# Tuning a nanobody against a Sphingobium TonB domain

An arginine stood out on the strands of this site, its positive charge sharing the surface with a leucine, an isoleucine and several aspartates. The target was a TonB C-terminal domain-containing protein from an unclassified Sphingobium, and the binder was a 115-residue nanobody.

Target sequence: MMKSKAIALSLWCCIFAGTAQAQQSVMDDYPPQALRDGREGTTEFRLLISTLGGVDDCIITASSGHDDLDEATCNRLKRRARFTPAKDAQGTPIPDTYSGHFTWRIAR

Starting nanobody: EVQLVESGGGLVQTGDSLRLSCAASGSLSSDWIMAWFRQAPGKQRELVARVLRDGEKYYADFAKVRFTISRDTAKQTVYLQMSSLRPEDTAVYYCAVFSGGSDYWGQGTQVTVSS

Here is the predicted structure of the unmutated complex.
């Protein structure tokens, strides 16, 4: 059985770094206590991607060391991330996974 | 190299229960995820539930009350206990295993719930 390789990330994918709009949305999503404490870190995750390109589930695969940053990562991805759906050999959308990381940094 | 064998589907009546099983052969990474998906006629394949190796579970909203996912780590087997079945549960049910960056899918087992 041949399975189509997923294209989990497209030019339309909203997993961000580097734009002014992306920087503002990160600051909007930053957990307030972590921001006050100056806490930063990187969460590694694995997403279950629906046949519509949304995020059905987010699993933390390596903690940032801060539970609130980890929770904020998954909440942000469920709300904002969008993907081109994976397709099987017949061109029918199927679920897939995507692994990545997200780094919380406080702008200087 | 990982192969999945599903069982437990069939034709049942409204209100019945079924237990689906899926056994994975071959080596799985320690970060595996086991899941059940379903695809009803004319619909897209959708997540029913998933379970992590440590036993953490997640259910789609439609499944939370009537379905229970479980696993046997030693047998590399995932189960779906379906209770109070309704005609809208009629679908092909697929086992999936996500291990080491690879996705493995079963061939699917038909569940048909008659009125």
């Amino acid at each position: 059985m041949m399975k189509s390789k997923a294209i989990a990330l497209s030019l339309w994918c909203c997993i961000f770094a580097g734009t002014a709009q992306a920087q503002q949305s990160v600051m909007d999503d930053y957990p307030p206590q972590a921001l006050r404490d100056g806490r930063e870190g990187t969460t590694e995750f694995r997403l279950l991607i629906s046949t519509l390109g949304g995020v059905d589930d987010c699993i933390i695969t390596a903690s940032s060391g801060h539970d609130d940053l980890d929770e904020a990562t998954c909440n942000r991805l469920k709300r904002r991330a969008r993907f081109t759906p994976a397709k099987d050999a017949q061109g029918t959308p199927i679920p897939d996974t995507y692994s990545g990381h997200f780094t919380w940094r406080i702008a200087r | 190299e990982v192969q999945l064998v599903e069982s437990g589907g069939g034709l049942v009546q409204t209100g019945d229960s079924l237990r689906l099983s899926c056994a994975a052969s071959g080596s799985l990474s320690s970060d595996w995820i086991m899941a059940w998906f379903r695809q009803a006629p004319g619909k897209q394949r959708e997540l029913v539930a998933r379970v992590l190796r440590d036993g953490e579970k997640y259910y789609a909203d439609f499944a939370k009350v009537r379905f229970t996912i479980s696993r046997d780590t030693a047998k590399q087997t995932v189960y779906l206990q379906m209770s109070s079945l309704r005609p809208e549960d009629t679908a092909v049910y697929y086992c999936a295993v996500f291990s080491g960056g690879s996705d493995y899918w079963g061939q699917g087992t038909q569940v048909t719930v008659s009125s």

All structures here were computed, and every judgment of binding came from those predictions, not from measurement. Residues are numbered sequentially along each chain, without an antibody numbering scheme.

At the start, the binder's CDR loops met target R46, L48, D56, D57, I59 and T97 on the strands, while its framework touched target T51, L48 and P95. A script chose the swaps, and each mutant was compared with the baseline, the best design up to that point.

## L52→F and Y58→V

This CDR2 mutant was predicted to bind far less tightly than the baseline. Binder L52 had rested on target I59, while binder Y58 lay against target D57 and hydrogen-bonded to the backbone of target D56. The mutant found no reliable placement, so neither swap could be singled out.

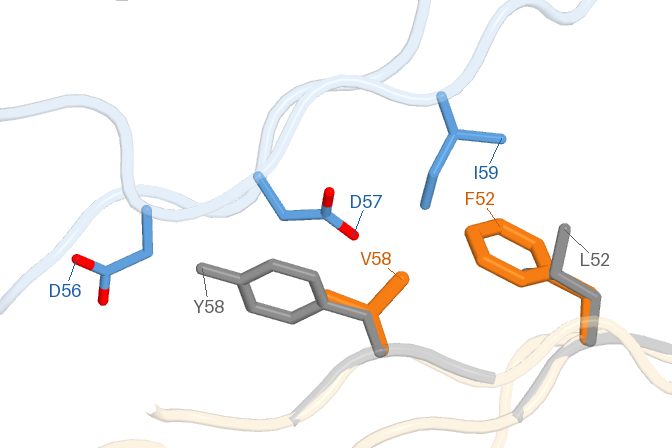
L52→F and Y58→V overlaid on the earlier pose near target D56, D57 and I59, with old side chains gray, new ones orange and target residues blue. Here and below, any dashes link polar atoms that lie close in one sampled model; the text goes by what most predictions agree on, which may be fewer bonds.

## G100→Q and G101→Y

The model said these CDR3 swaps greatly weakened the interface. Binder G100 had made no lasting contact, and G101 only grazed target R46. With no trustworthy pose, the contacts offered no explanation, though replacing adjacent glycines may have restricted the loop's shape.

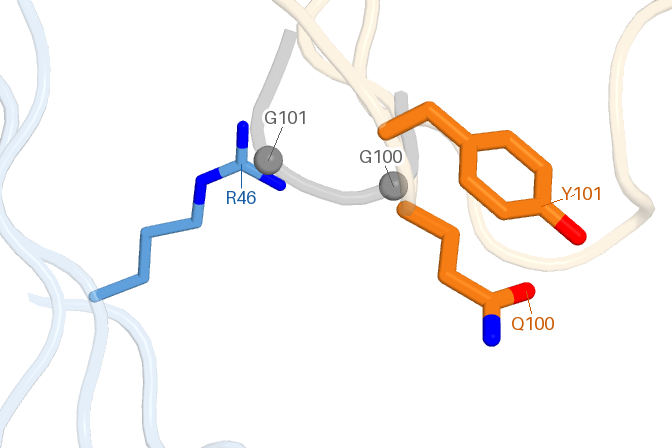
G100→Q and G101→Y overlaid on the earlier pose beside target R46.

## D31→W and I33→F

With two new aromatics in CDR1, predicted binding came out far worse. Binder D31 had brushed target R46, and binder I33 had nestled against target R46 and I59. The model could not place the mutant with confidence, perhaps because one or both rings were too bulky.

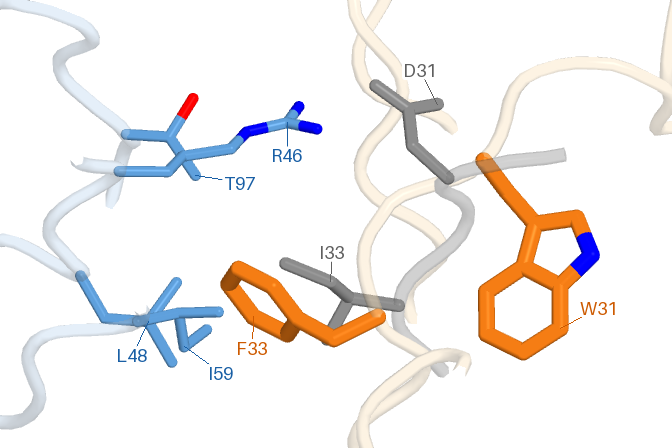
D31→W and I33→F overlaid on the earlier pose near target R46, L48, I59 and T97.

## Y58→I and S99→K

The computed verdict was a large loss, with no dependable pose. Isoleucine removed the binder's ring from beside target D57. In CDR3, lysine put a positive charge where S99 had skimmed target R46, which could have caused repulsion.

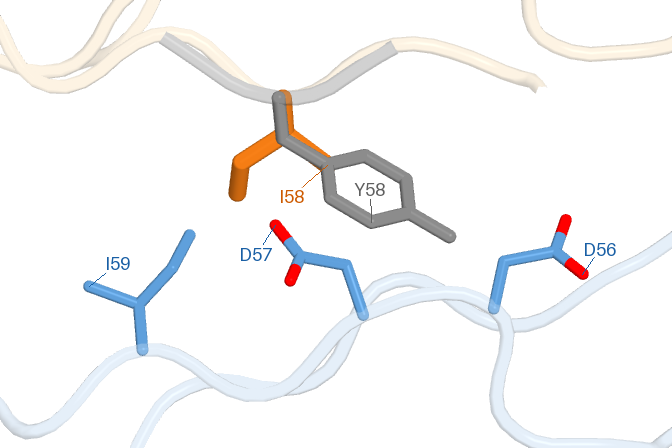
Y58→I overlaid on the earlier pose near target D56, D57 and I59.

## D31→T and G101→S

Compared with the baseline, this mutant showed a steep drop in predicted affinity. Both binder positions had only lightly touched target R46, and the mutant's placement was uncertain. Such faint contacts did not account for so large an effect.

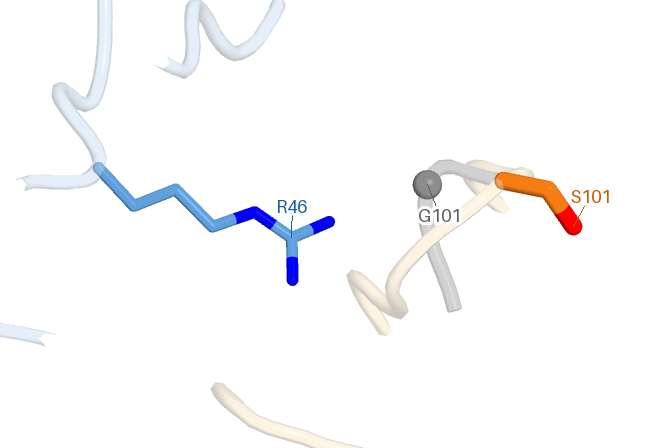
G101→S overlaid on the earlier pose beside target R46.

## Y58→K and S99→G

Judged against the baseline, these swaps left predicted binding about the same. Binder K58 kept the tyrosine's contacts and added a salt bridge to target D57, but also approached target K78, so attraction and repulsion may have cancelled. Binder G99 gave up a faint touch on target R46. The baseline stayed.

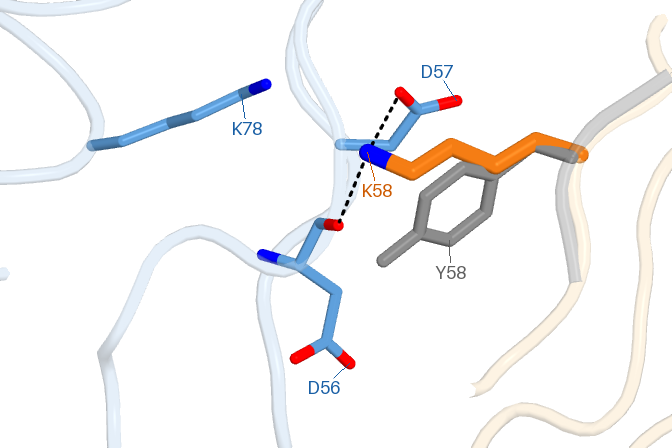
Y58→K with target D56, D57 and K78.

## Y58→F and D103→T

This mutant was predicted to bind more tightly than the baseline. Binder F58 still lay on target D57, though the backbone hydrogen bond was gone. In CDR3, binder D103 had formed a salt bridge with target K3 while sitting close to the like-charged target D96. Neutral threonine hydrogen-bonded to that aspartate instead, and binder F98 gained contact with it too. Relief of repulsion plausibly helped, although neither swap was tested alone. Both were carried forward.

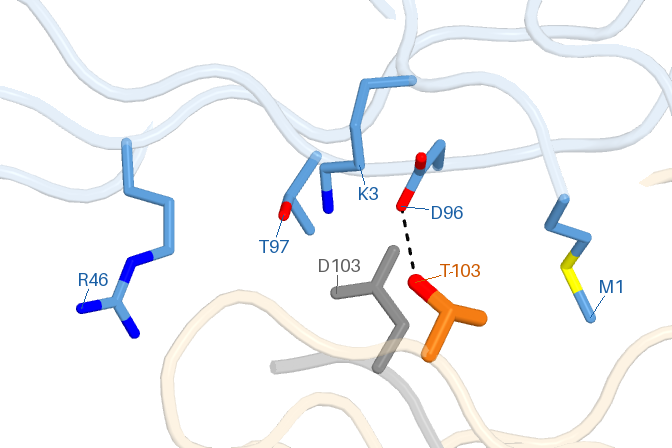
D103→T with target M1, K3, R46, D96 and T97.

## D31→N and T103→P

According to the model, this pair sharply weakened the interface. In the new baseline, binder D31 held target R46 through a salt bridge, side-chain contact and a backbone hydrogen bond; N31 kept only the last. Proline, which cannot donate a hydrogen bond, lost the binder's link to target D96 and merely grazed it and target P95.

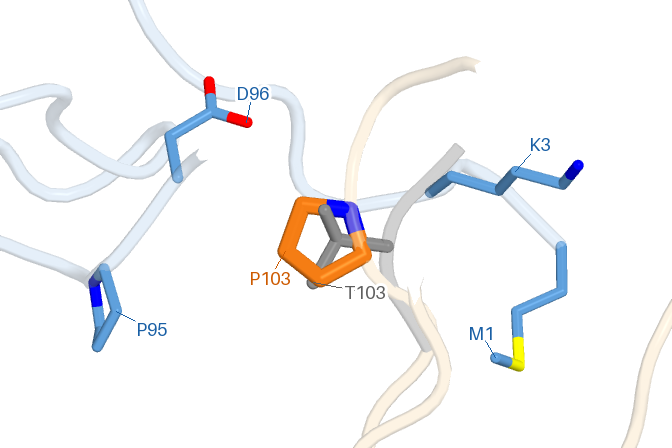
T103→P with target M1, K3, P95 and D96.

## W32→D and E56→D

Predicted binding came out better, and this mutant became the baseline. Neither binder position, 32 in CDR1 or 56 in CDR2, touched the target consistently before or after. The contacts therefore left the gain unexplained; an effect on loop shape was one possibility.

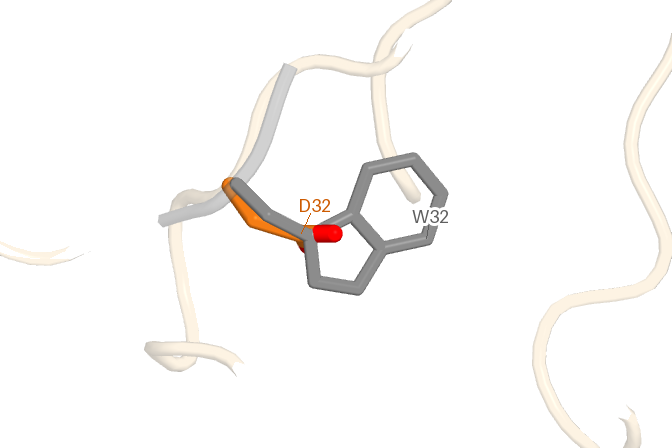
W32→D, with no target residue close enough to be drawn.

## R50→M and F58→K

The computed verdict on these CDR2 swaps was a heavy loss. Binder R50 had leaned on target L48 and I59 while forming a salt bridge with target D57. Methionine touched target D57 and I59 but carried no charge. Binder K58 supplied its own bridge to target D57 and a hydrogen bond to the target C58 backbone, yet lost the ring's packing. Since lysine at 58 had been tolerated earlier, the missing arginine was the likelier cause.

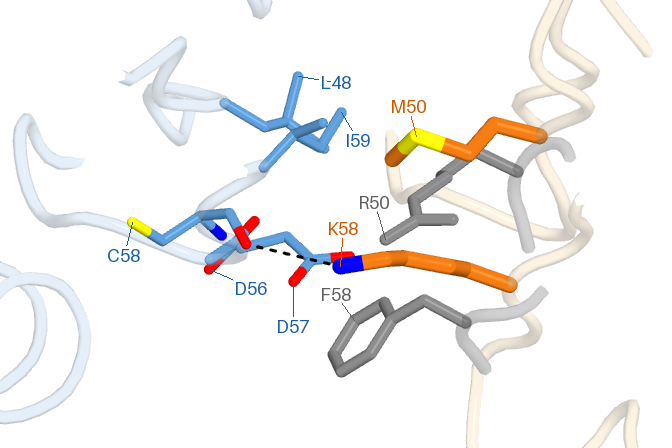
R50→M and F58→K with target L48, D56, D57, C58 and I59.

## F58→R and T103→Q

Relative to the baseline, predicted affinity fell steeply. Binder R58 bridged to target D57 and bonded to the target D56 backbone, but neared target K78. Binder Q103 kept the bond to target D96 and reached target I94 and the P95 backbone. Meanwhile, binder R45 lost target P95 and binder R50 lost target L48, suggesting that the longer side chains made polar contacts at the expense of packing.

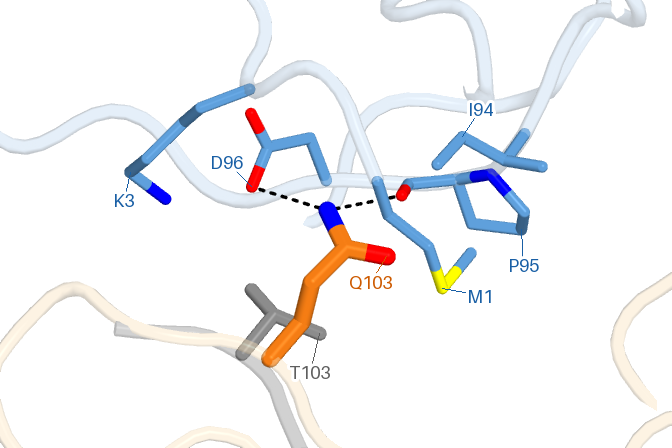
T103→Q with target M1, K3, I94, P95 and D96.

## S102→W and T103→Y

Set against the baseline, these CDR3 swaps greatly diminished predicted binding. Where serine had brushed target K3, binder W102 spread across target K3, S4 and K5. Binder Y103 covered target P95, D96 and T97 without the threonine's hydrogen bond. The pose shifted, pulling binder R45 off target P95 and binder L47 off target L48. The rings had apparently pushed the framework out of place.

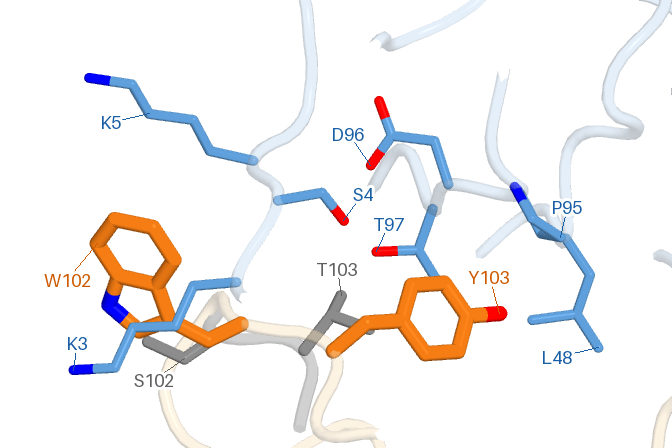
S102→W and T103→Y with target K3, S4, K5, L48, P95, D96 and T97.

## G101→R and T103→N

This mutant was predicted to bind more tightly and became the baseline. Binder R101 lost the glycine's backbone hydrogen bond to target K3 and found no stable partner, while binder N103 preserved the bond to target D96. Target R46 gained packing from binder I33 and a backbone hydrogen bond from binder G100. The benefit may have come from CDR3 settling differently, though it could not be assigned to either swap.

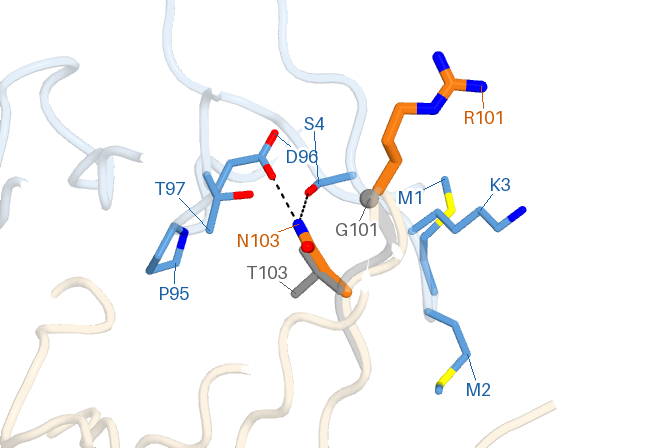
G101→R and T103→N with target M1, M2, K3, S4, P95, D96 and T97.

## I33→M and N103→D

The model indicated a weaker interface. Binder M33 kept target I59 but traded target R46 for L48. Aspartate at binder 103 restored the salt bridge to target K3, along with the unfavorable charge beside target D96. Binder G100 also let go of target R46, and binder F58 of target D56.

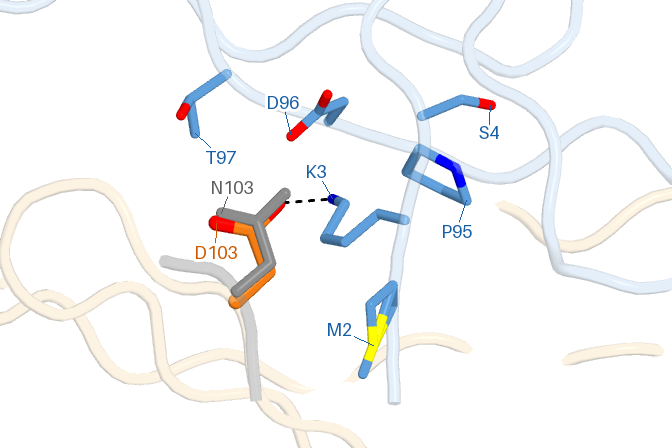
N103→D with target M2, K3, S4, P95, D96 and T97.

## D31→N and Y104→W

Predicted binding came out roughly equivalent, so the baseline stayed. Binder N31 kept its backbone hydrogen bond to target R46 without the salt bridge, and binder G100 lost its bond to that arginine. Neither aromatic at CDR3 position 104 engaged the target. The bridge thus looked dispensable, pointing to proline as the main problem in the earlier D31→N mutant.

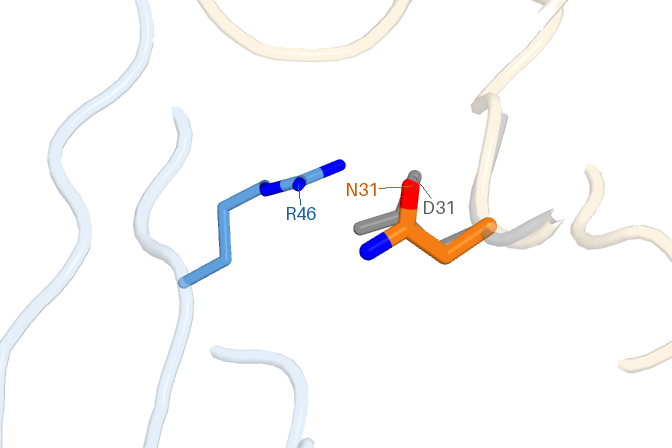
D31→N with target R46.

## N103→R and Y104→L

The computed verdict was a loss. Binder R103 replaced the hydrogen bond to target D96 with packing and a salt bridge, while binder L104, like the tyrosine, made no regular contact. Complementary charge was not enough. Arginine may have been too long, or the tyrosine may have supported the loop.

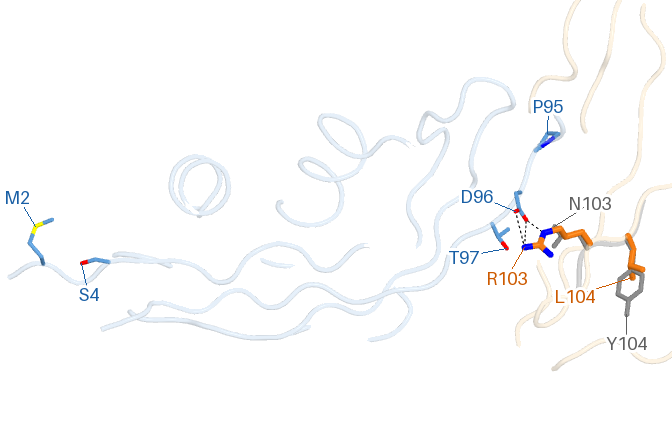
N103→R and Y104→L with target M2, S4, P95, D96 and T97.

## D56→E and N103→D

Compared with the baseline, this return to two starting residues lowered predicted affinity. Binder position 56 stayed clear of the target, and binder F58 lost touch with target D56. Binder D103 again paired with target K3 beside target D96. A second loss with this aspartate strengthened the case for charge repulsion.

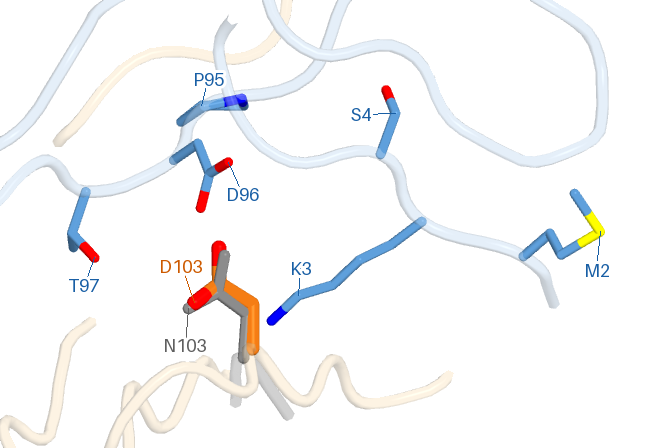
N103→D with target M2, K3, S4, P95, D96 and T97.

## I33→S and F58→W

Judged against the baseline, these swaps reduced predicted binding. The small binder S33 hardly reached target R46 and I59, and binder W58 met target D57 but no longer D56. Binder R50 also came off target L48 and I59. New contacts between binder N103 and target T97 apparently did not make up for the thinner hydrophobic packing.

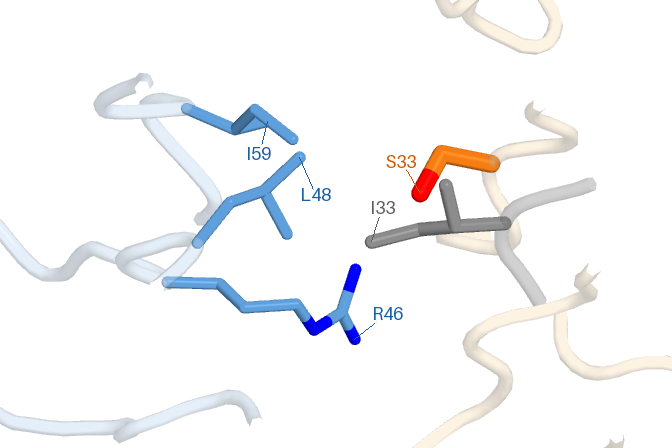
I33→S with target R46, L48 and I59.

## F58→V and F98→Y

This mutant was predicted to bind much less tightly than the baseline. In CDR3, binder Y98 retained the phenylalanine's contacts with target L48 and T97. Binder V58 scarcely reached target D57, and binder D31 and I33 lost their backbone hydrogen bond and packing, respectively, with target R46. Valine was probably too short, though the added hydroxyl could not be ruled out.

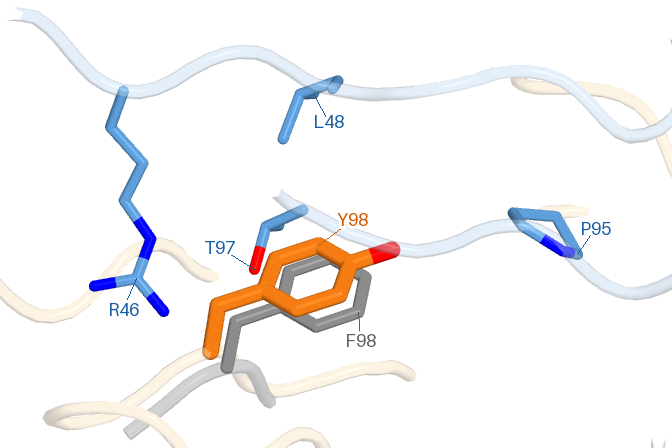
F98→Y with target R46, L48, P95 and T97.

## The resulting design

The best design overall was the baseline set by G101→R and T103→N. It differed from the start by W32→D, E56→D, Y58→F, G101→R and D103→N, and had a confidently modelled interface with far better predicted binding.

Final nanobody: EVQLVESGGGLVQTGDSLRLSCAASGSLSSDDIMAWFRQAPGKQRELVARVLRDGDKFYADFAKVRFTISRDTAKQTVYLQMSSLRPEDTAVYYCAVFSGRSNYWGQGTQVTVSS

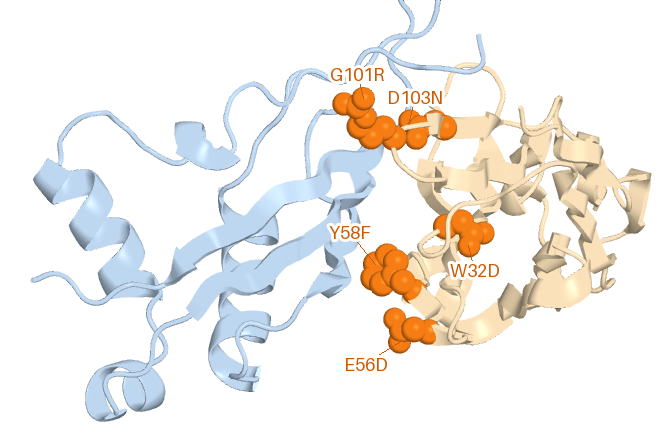
The final complex, with the target pale blue, the binder pale orange and side chains that differ from the start as orange spheres.

## What the predictions favored

Because swaps came in pairs, preferences at single positions remained inferences. At the center, the predictions favored close packing on target L48 and I59 from binder I33, L47, L52 and F98, with binder R50 both covering that patch and pairing with target D57. Framework F37, R45 and W105 gathered on target P95, and binder Q44 hydrogen-bonded to target T51. Target R46 was held by binder I33 and backbone hydrogen bonds from binder D31 and G100, although the G100 bond and the D31 salt bridge appeared optional.

Binder position 58 did best with phenylalanine lying across target D56 and D57. Lysine was tolerated in one pairing, while every mutant with valine or isoleucine there fared far worse. Position 103 favored a compact, neutral hydrogen-bond donor for target D96, either asparagine or threonine.

The predictions argued against aspartate, proline or long side chains at binder 103, against replacing I33 or R50, and against extra bulk or salt bridges gained at the cost of the packing on target L48, I59 and P95.